# Designing a minibinder for a Geminicoccus response regulator

The target is a response regulator from Geminicoccus: MLILVVEDEGMVAMAIERALKVAGHRVLGPTDNVEHALRLCEAQRPDVALIDLSLRDGGDGRVIARHLKEQYDTPVFLLTAQAAQARSETHVAWGVVRKPYDTGRLPRLIEFVAEMLRGHQPEPPPDVEIFMLPDHQR

The starting binder: MSPELRRALAEFRRLYRRLKRRGGLNDDEAQVYLISPAILDMVDDPGFNFDGDPEAEQAFENGVRSYIRRLRAILASQ

Predicted starting complex, target first:
Amino acid sequence: MLILVVEDEGMVAMAIERALKVAGHRVLGPTDNVEHALRLCEAQRPDVALIDLSLRDGGDGRVIARHLKEQYDTPVFLLTAQAAQARSETHVAWGVVRKPYDTGRLPRLIEFVAEMLRGHQPEPPPDVEIFMLPDHQR
Amino acid sequence: MSPELRRALAEFRRLYRRLKRRGGLNDDEAQVYLISPAILDMVDDPGFNFDGDPEAEQAFENGVRSYIRRLRAILASQ
Repeated sequence: MLILVVEDEGMVAMAIERALKVAGHRVLGPTDNVEHALRLCEAQRPDVALIDLSLRDGGDGRVIARHLKEQYDTPVFLLTAQAAQARSETHVAWGVVRKPYDTGRLPRLIEFVAEMLRGHQPEPPPDVEIFMLPDHQR
Repeated sequence: MSPELRRALAEFRRLYRRLKRRGGLNDDEAQVYLISPAILDMVDDPGFNFDGDPEAEQAFENGVRSYIRRLRAILASQ
């Protein structure tokens, strides 16, 4: 799958990119700002997006998430230390990956998305809060 | 890979190992700890390089040095 990565911490962005590429996916970006992210999406539509809520220079990842939902209905996961901040976005995001997270587990999240898009009902990854699906926390 | 980057990576690896042995991370620094092994695994990949781009190599070295400072601060907080 083609995965947009929006993350302002370069070391984290590189770790995400490596984990996804090793799993056989392609990465759009990674990028650290809203304007560049929107240009990348206009040039090539991502299948999934992983977007940090708070970006450098006051950038807001929610702008990107709303654009992707409105224009392409793209599955979006927000990255945040504060899950409460992300819950205002239940209409545009599929869920939240709570910081701290292990980048090595992100390919499992992508497989969850792939199975959902095929019309299956996979179990959500344990470290992800899902907004758009029935909650099966037991 | 420049000699400066190689030395920085050796120090980064040493600090990560000290932190791993210590344990007891607070939540504020847990992301640094979880990312460190992913970075070390990436640089140990035989295919890892900067494609001859010195700006990319310098940016990566700057990131490694930033992590060295953060790891030192965590270790010193004891």

All structures and binding effects described here are computed predictions rather than experimental measurements.

## Helices 2 and 3

What happens when binder helix 2 takes E29→F, L34→S, I35→F and D41→N?

Result: Predicted binding is greatly reduced, and the candidate cannot be placed reliably on the target. In the starting binder, L34 rests against target P100 and Y101, and I35 against target V12. Polar serine may strip away hydrophobic contact while phenylalanine crowds the site, but neither effect is isolated.

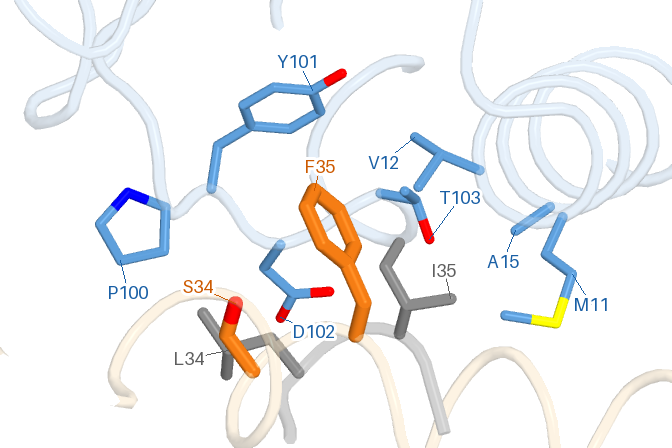
I35→F and L34→S near target V12, P100 and Y101, with old side chains gray, new ones orange and target residues blue. Throughout, dashed lines are the polar contacts of just the one model drawn; the description keeps to bonds found in a majority of the models.

How does helix 3 respond to E61→L and Y67→W?

Result: Predicted binding is improved, and this candidate becomes the parent sequence. Tryptophan gives up tyrosine's hydrogen bond to target E9, still lies against target E9 and M11, and also reaches target V12. Binder D27 gains contact with target P100. The broader ring plausibly helps, although L61 could contribute without steadily touching the target.

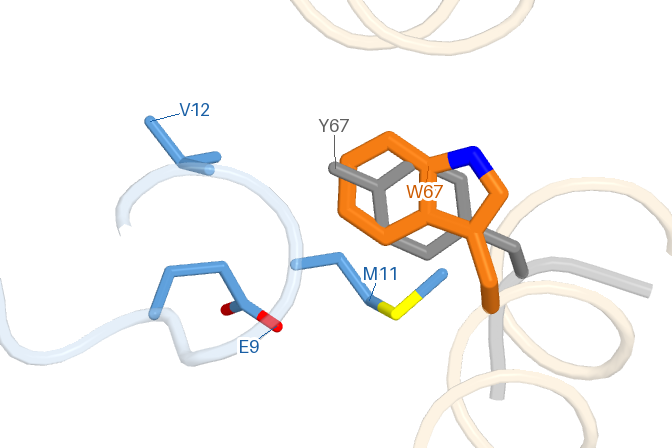
Y67→W beside target E9, M11 and V12.

What follows from D27→N and A38→M in helix 2?

Result: The predicted effect is strongly negative, with no dependable bound arrangement. In the parent sequence, D27 meets target P100, and A38 grazes target A15 and T103. Methionine may be too long for that space, though removing the charge at 27 could also matter.

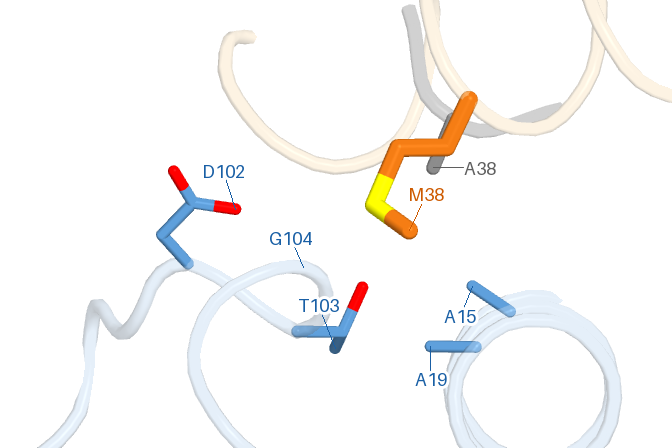
A38→M near target A15 and T103.

What about A30→E in helix 2, G47→A in a loop, and P54→E and W67→Y in helix 3?

Result: Predicted binding is reduced. Tyrosine recovers the hydrogen bond to target E9 but loses target V12, and binder D27 leaves target P100. Position 30 touches target P100 either way, while 47 and 54 make no lasting contact. The smaller ring is one possible cause.

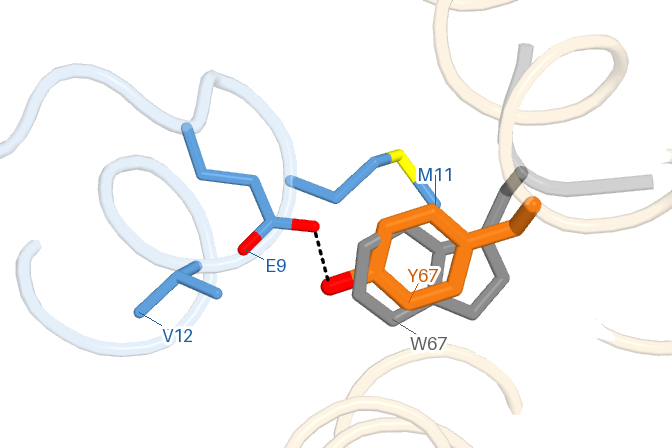
W67→Y beside target E9, M11 and V12.

Suppose W67→Y comes with R70→K, one helical turn away?

Result: The pair is predicted to be damaging. Lysine preserves the salt bridge to target E9, but position 67 loses target V12 and binder D27 loses target P100. Keeping the charge pair apparently does not make up for thinner packing.

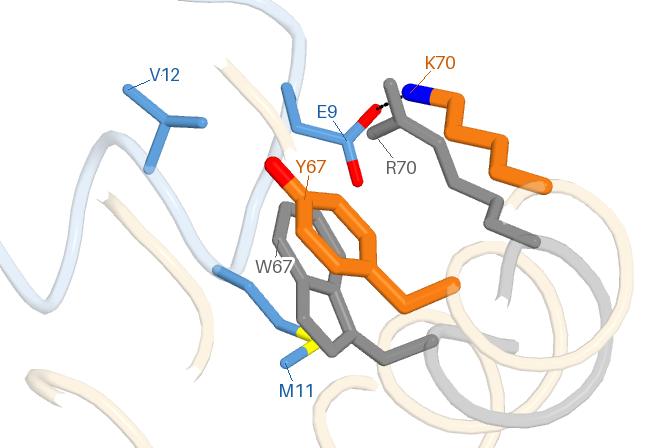
W67→Y and R70→K near target E9, M11 and V12.

## Helix 2 and the following loop

What does the loop mutation D45→H do alone?

Result: Its predicted effect is negative. Aspartate forms a salt bridge with target R18, whereas histidine only brushes it. A mostly neutral ring is probably a poor substitute for a negative charge facing arginine.

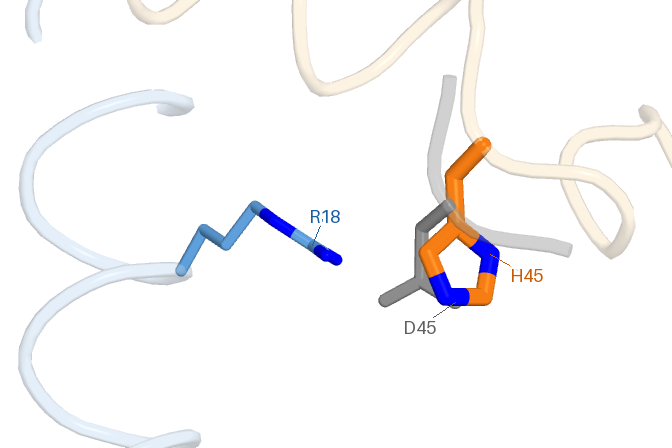
D45→H beside target R18.

How do I35→L and A38→Q fare in helix 2?

Result: Predicted binding is reduced. Glutamine adds hydrogen bonds to target T103, including its backbone. However, leucine keeps target V12 while losing isoleucine's contact with target A15, and binder D27 leaves target P100. New hydrogen bonds may not repay lost packing, since polar groups must shed water to form them.

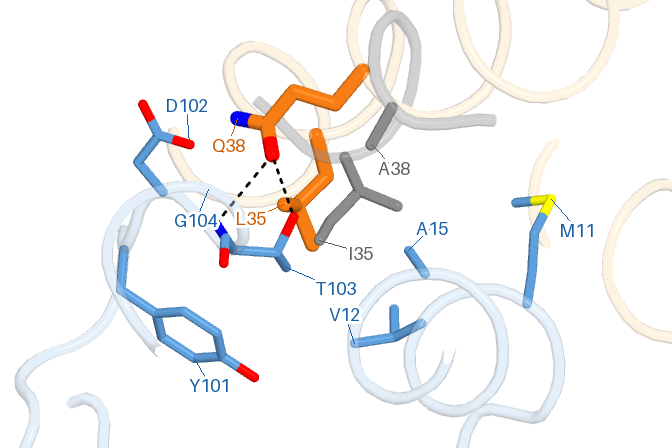
I35→L and A38→Q near target V12, A15 and T103.

What if D27→N, L34→A and D41→S in helix 2 accompany F60→I in helix 3?

Result: The combination is predicted to be severely damaging, and the modelled complex becomes uncertain. Shortening L34 probably uncovers target P100 and Y101, while replacing F60 removes a ring that lies against target M11 and M14. Two negative charges also disappear, so no single mutation can be blamed.

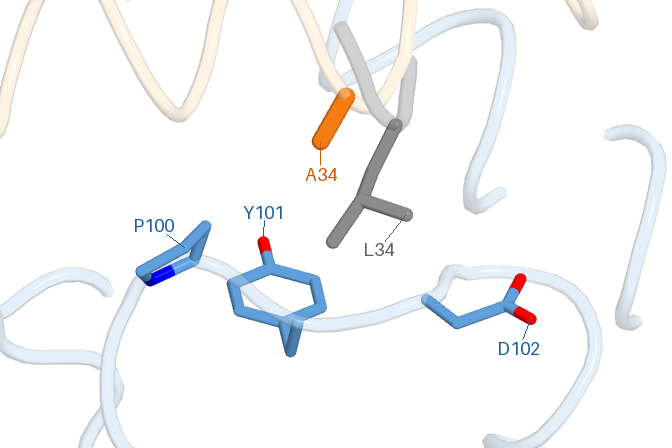
L34→A near target P100 and Y101.

What comes of Q31→Y in helix 2?

Result: Predicted binding is reduced. Tyrosine keeps contact with target P100 and Y101 and adds target V12 and K99, but lacks glutamine's hydrogen bond to the backbone of target Y101. Binder W67 also loses target E9. Here a well-placed polar bond seems worth more than extra surface.

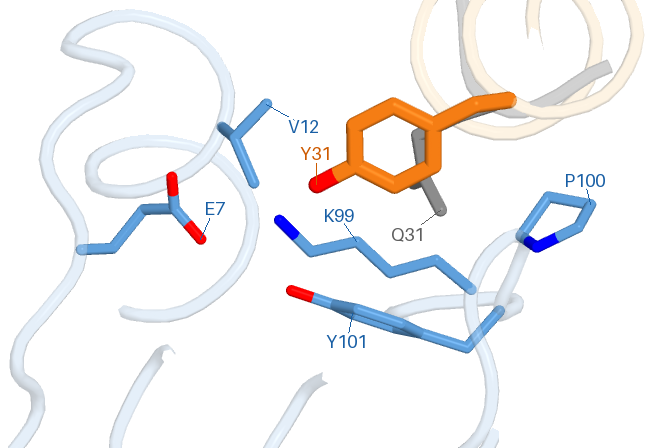
Q31→Y among target V12, K99, P100 and Y101.

## Helix 3 and its surroundings

How does V64→F in helix 3 affect the design?

Result: The predicted effect is strongly negative, leaving no trustworthy placement. Valine only skims target M11, yet light contact need not mean spare room. The bulky ring may crowd either that methionine or the binder's own helices.

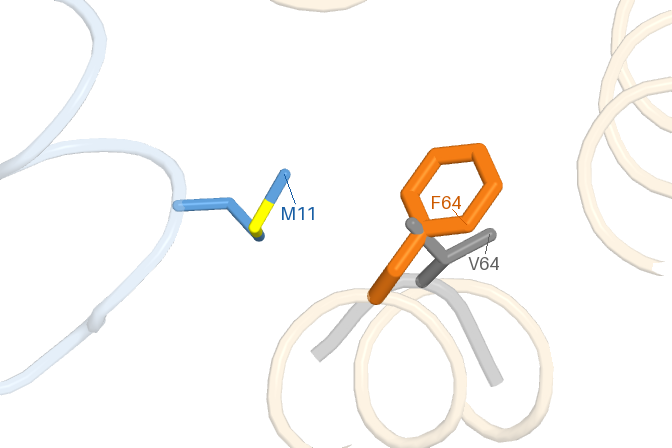
V64→F near target M11.

What if F12→L in helix 1 and L25→F in a loop join W67→Y and R70→K?

Result: Predicted binding is reduced. Both Y67 and K70 make polar bonds to target E9, but position 67 loses target V12, binder D27 loses target P100, and binder I35 loses target A15. Neither L12 nor F25 steadily touches the target. Lost packing is again a plausible explanation.

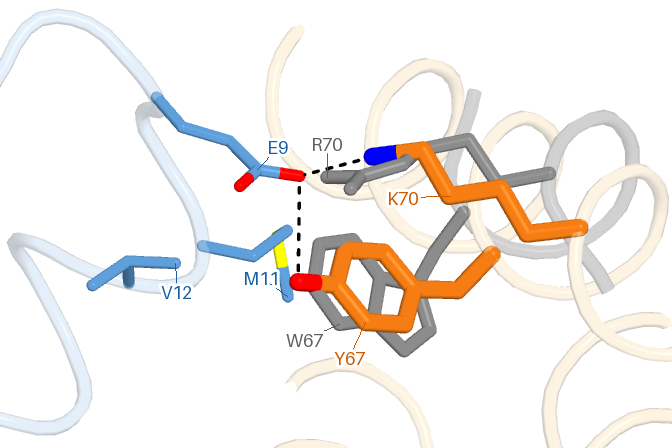
W67→Y and R70→K beside target E9, M11 and V12.

## Along the face of helix 2

What does A30→E do by itself?

Result: Predicted binding is improved, and E30 enters the parent sequence. Both alanine and glutamate lie against target P100, so the contacts do not explain the gain. This mutation also appears in an earlier losing candidate, showing how a group can hide a useful member.

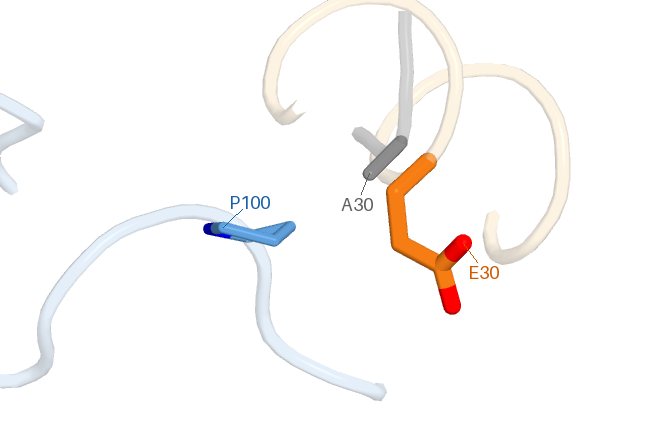
A30→E beside target P100.

How about L34→R, paired with G63→V in helix 3?

Result: Predicted binding is sharply reduced, and no convincing complex emerges. Arginine puts a charge where leucine covers the rings of target P100 and Y101. Valine adds bulk where glycine lightly meets target M11. Either could disrupt the fit.

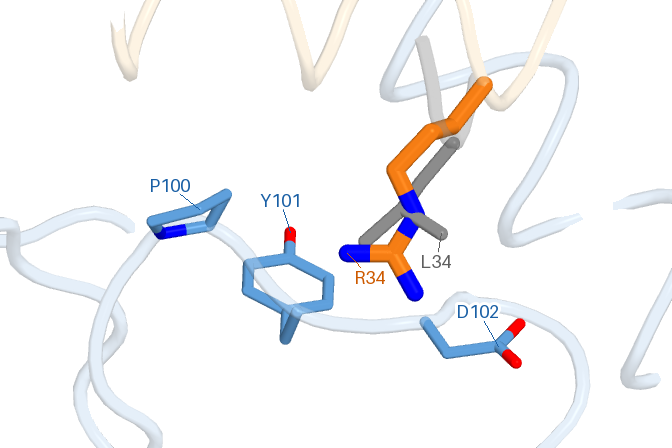
L34→R near target P100, Y101 and D102.

What happens with the adjacent mutations D41→W and M42→E?

Result: They are predicted to be highly damaging, leaving the binder's position unresolved. M42 in the parent sequence nestles against target M14 and R18. Glutamate could in principle attract that arginine, but probably cannot replace methionine's hydrophobic packing. Tryptophan at 41 may add crowding.

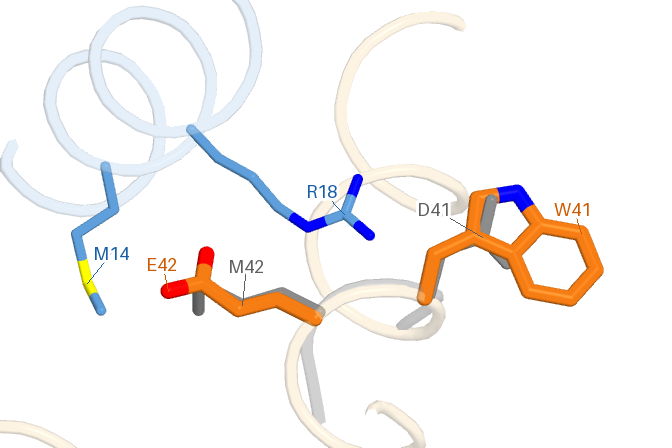
M42→E and D41→W, overlaid on the parent sequence's pose, near target M14 and R18.

And I39→V together with D41→K?

Result: The predicted effect is strongly negative, again without a reliable placement. Valine shortens a side chain that reaches target M11 and A15, while lysine brings positive charge near target R18. Looser packing, repulsion or both may be responsible.

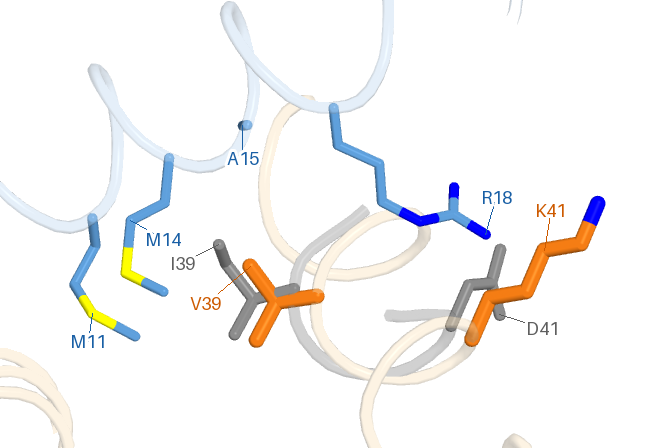
I39→V and D41→K, overlaid on the parent sequence's pose, near target M11, A15 and R18.

Where does combining S36→T with W67→Y lead?

Result: Predicted binding is reduced. Position 36 has no steady target contact in either form. The ring at 67 keeps target M11 but loses target E9 and V12. Binder I35 gains target M11, yet both it and binder I39 lose target A15, suggesting a less complete fit.

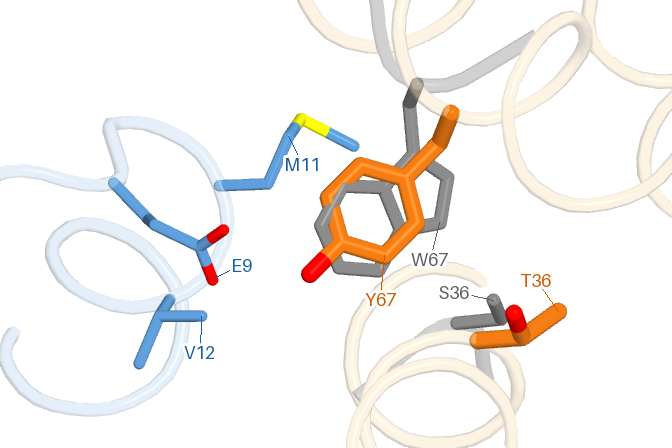
W67→Y and S36→T with target E9, M11 and V12.

What is the effect of P37→G and D41→E?

Result: The pair is predicted to be advantageous, and both mutations are carried forward. Neither new residue steadily contacts the target in this model, and binder W67 loses target E9, so the contacts offer no explanation. Removing proline may relax helix 2, while glutamate gives the negative charge a longer reach.

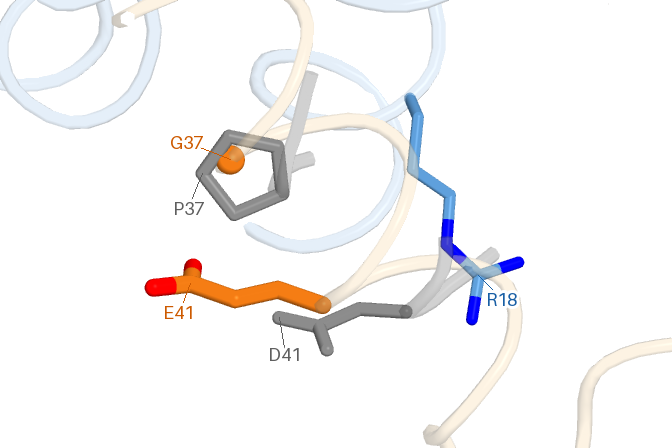
D41→E and P37→G with target R18.

## Behind and around the binding face

What do L9→V and F12→L in helix 1, D28→A in helix 2 and I68→V in helix 3 do together?

Result: Predicted binding is improved, and all four join the parent sequence. None of these positions holds a target contact before or after, and binder I35 and I39 lose target A15. Smaller side chains might let the helices settle differently, but the contacts leave the gain unexplained.

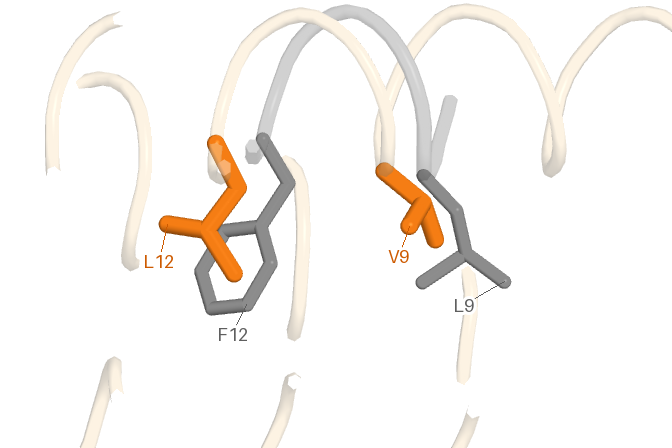
F12→L and L9→V, with no target residue close enough to show.

How does a candidate fare with E29→Q and E41→D in helix 2, plus Q58→R and W67→Y in helix 3?

Result: Predicted binding is essentially unchanged, and the parent sequence stays. Its E41 now forms a salt bridge with target R18, which the shorter aspartate scarcely reaches. Tyrosine trades target V12 for packing and a hydrogen bond with target E9, and binder M42 gains target A15. Positions 29 and 58 make no lasting contact. Gains and losses may cancel.

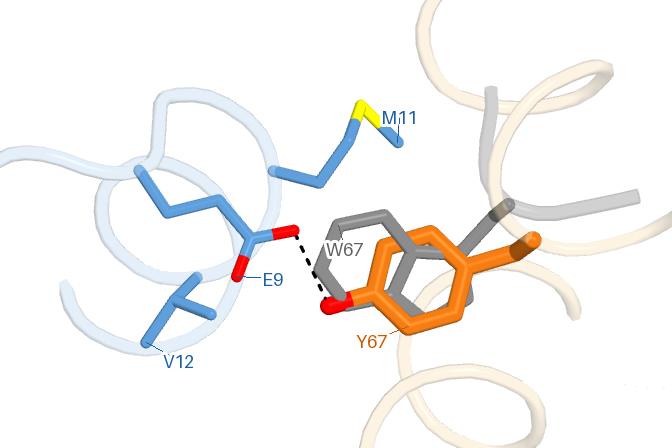
W67→Y beside target E9, M11 and V12.

## What the target wants from a binder

The best design overall: MSPELRRAVAELRRLYRRLKRRGGLNDAEEQVYLISGAILEMVDDPGFNFDGDPEAEQAFLNGVRSWVRRLRAILASQ

It carries L9→V, F12→L, D28→A, A30→E, P37→G, D41→E, E61→L, Y67→W and I68→V. Its predicted binding is greatly improved over the start, and its interface is modelled with confidence.

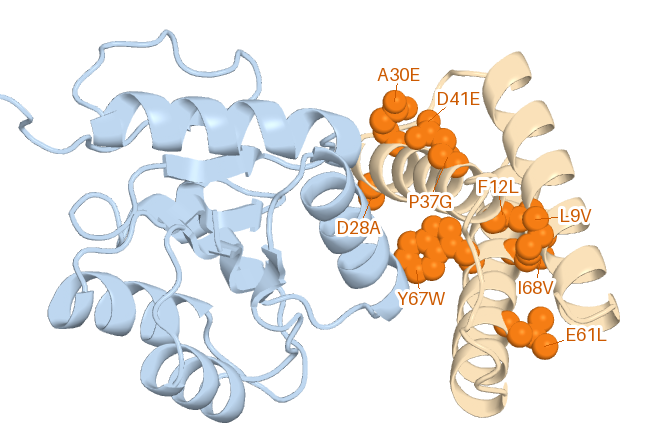
The final complex, with the target pale blue, the binder pale orange and side chains that differ from the start as orange spheres.

The predictions favor hydrophobic cover for target M11, V12 and M14, supplied by binder I35, I39, M42, F60 and W67. Tryptophan generally fares better than tyrosine at 67, although that exchange is never tested alone. Against target P100 and Y101, they favor a nonpolar L34 and the backbone hydrogen bond from Q31, with binder D27 and E30 alongside the proline. They also favor complementary charges: acidic E41 and D45 facing target R18, and basic R70 facing target E9.

The predictions argue against tyrosine at 31, histidine at 45 and phenylalanine at 64. Less directly, combined mutations warn against bulk at 38 or 63, small or charged residues at 34, positive charge at 41 and an acid at 42. Added contacts alone do not ensure better predicted binding, and positions away from the target can matter too.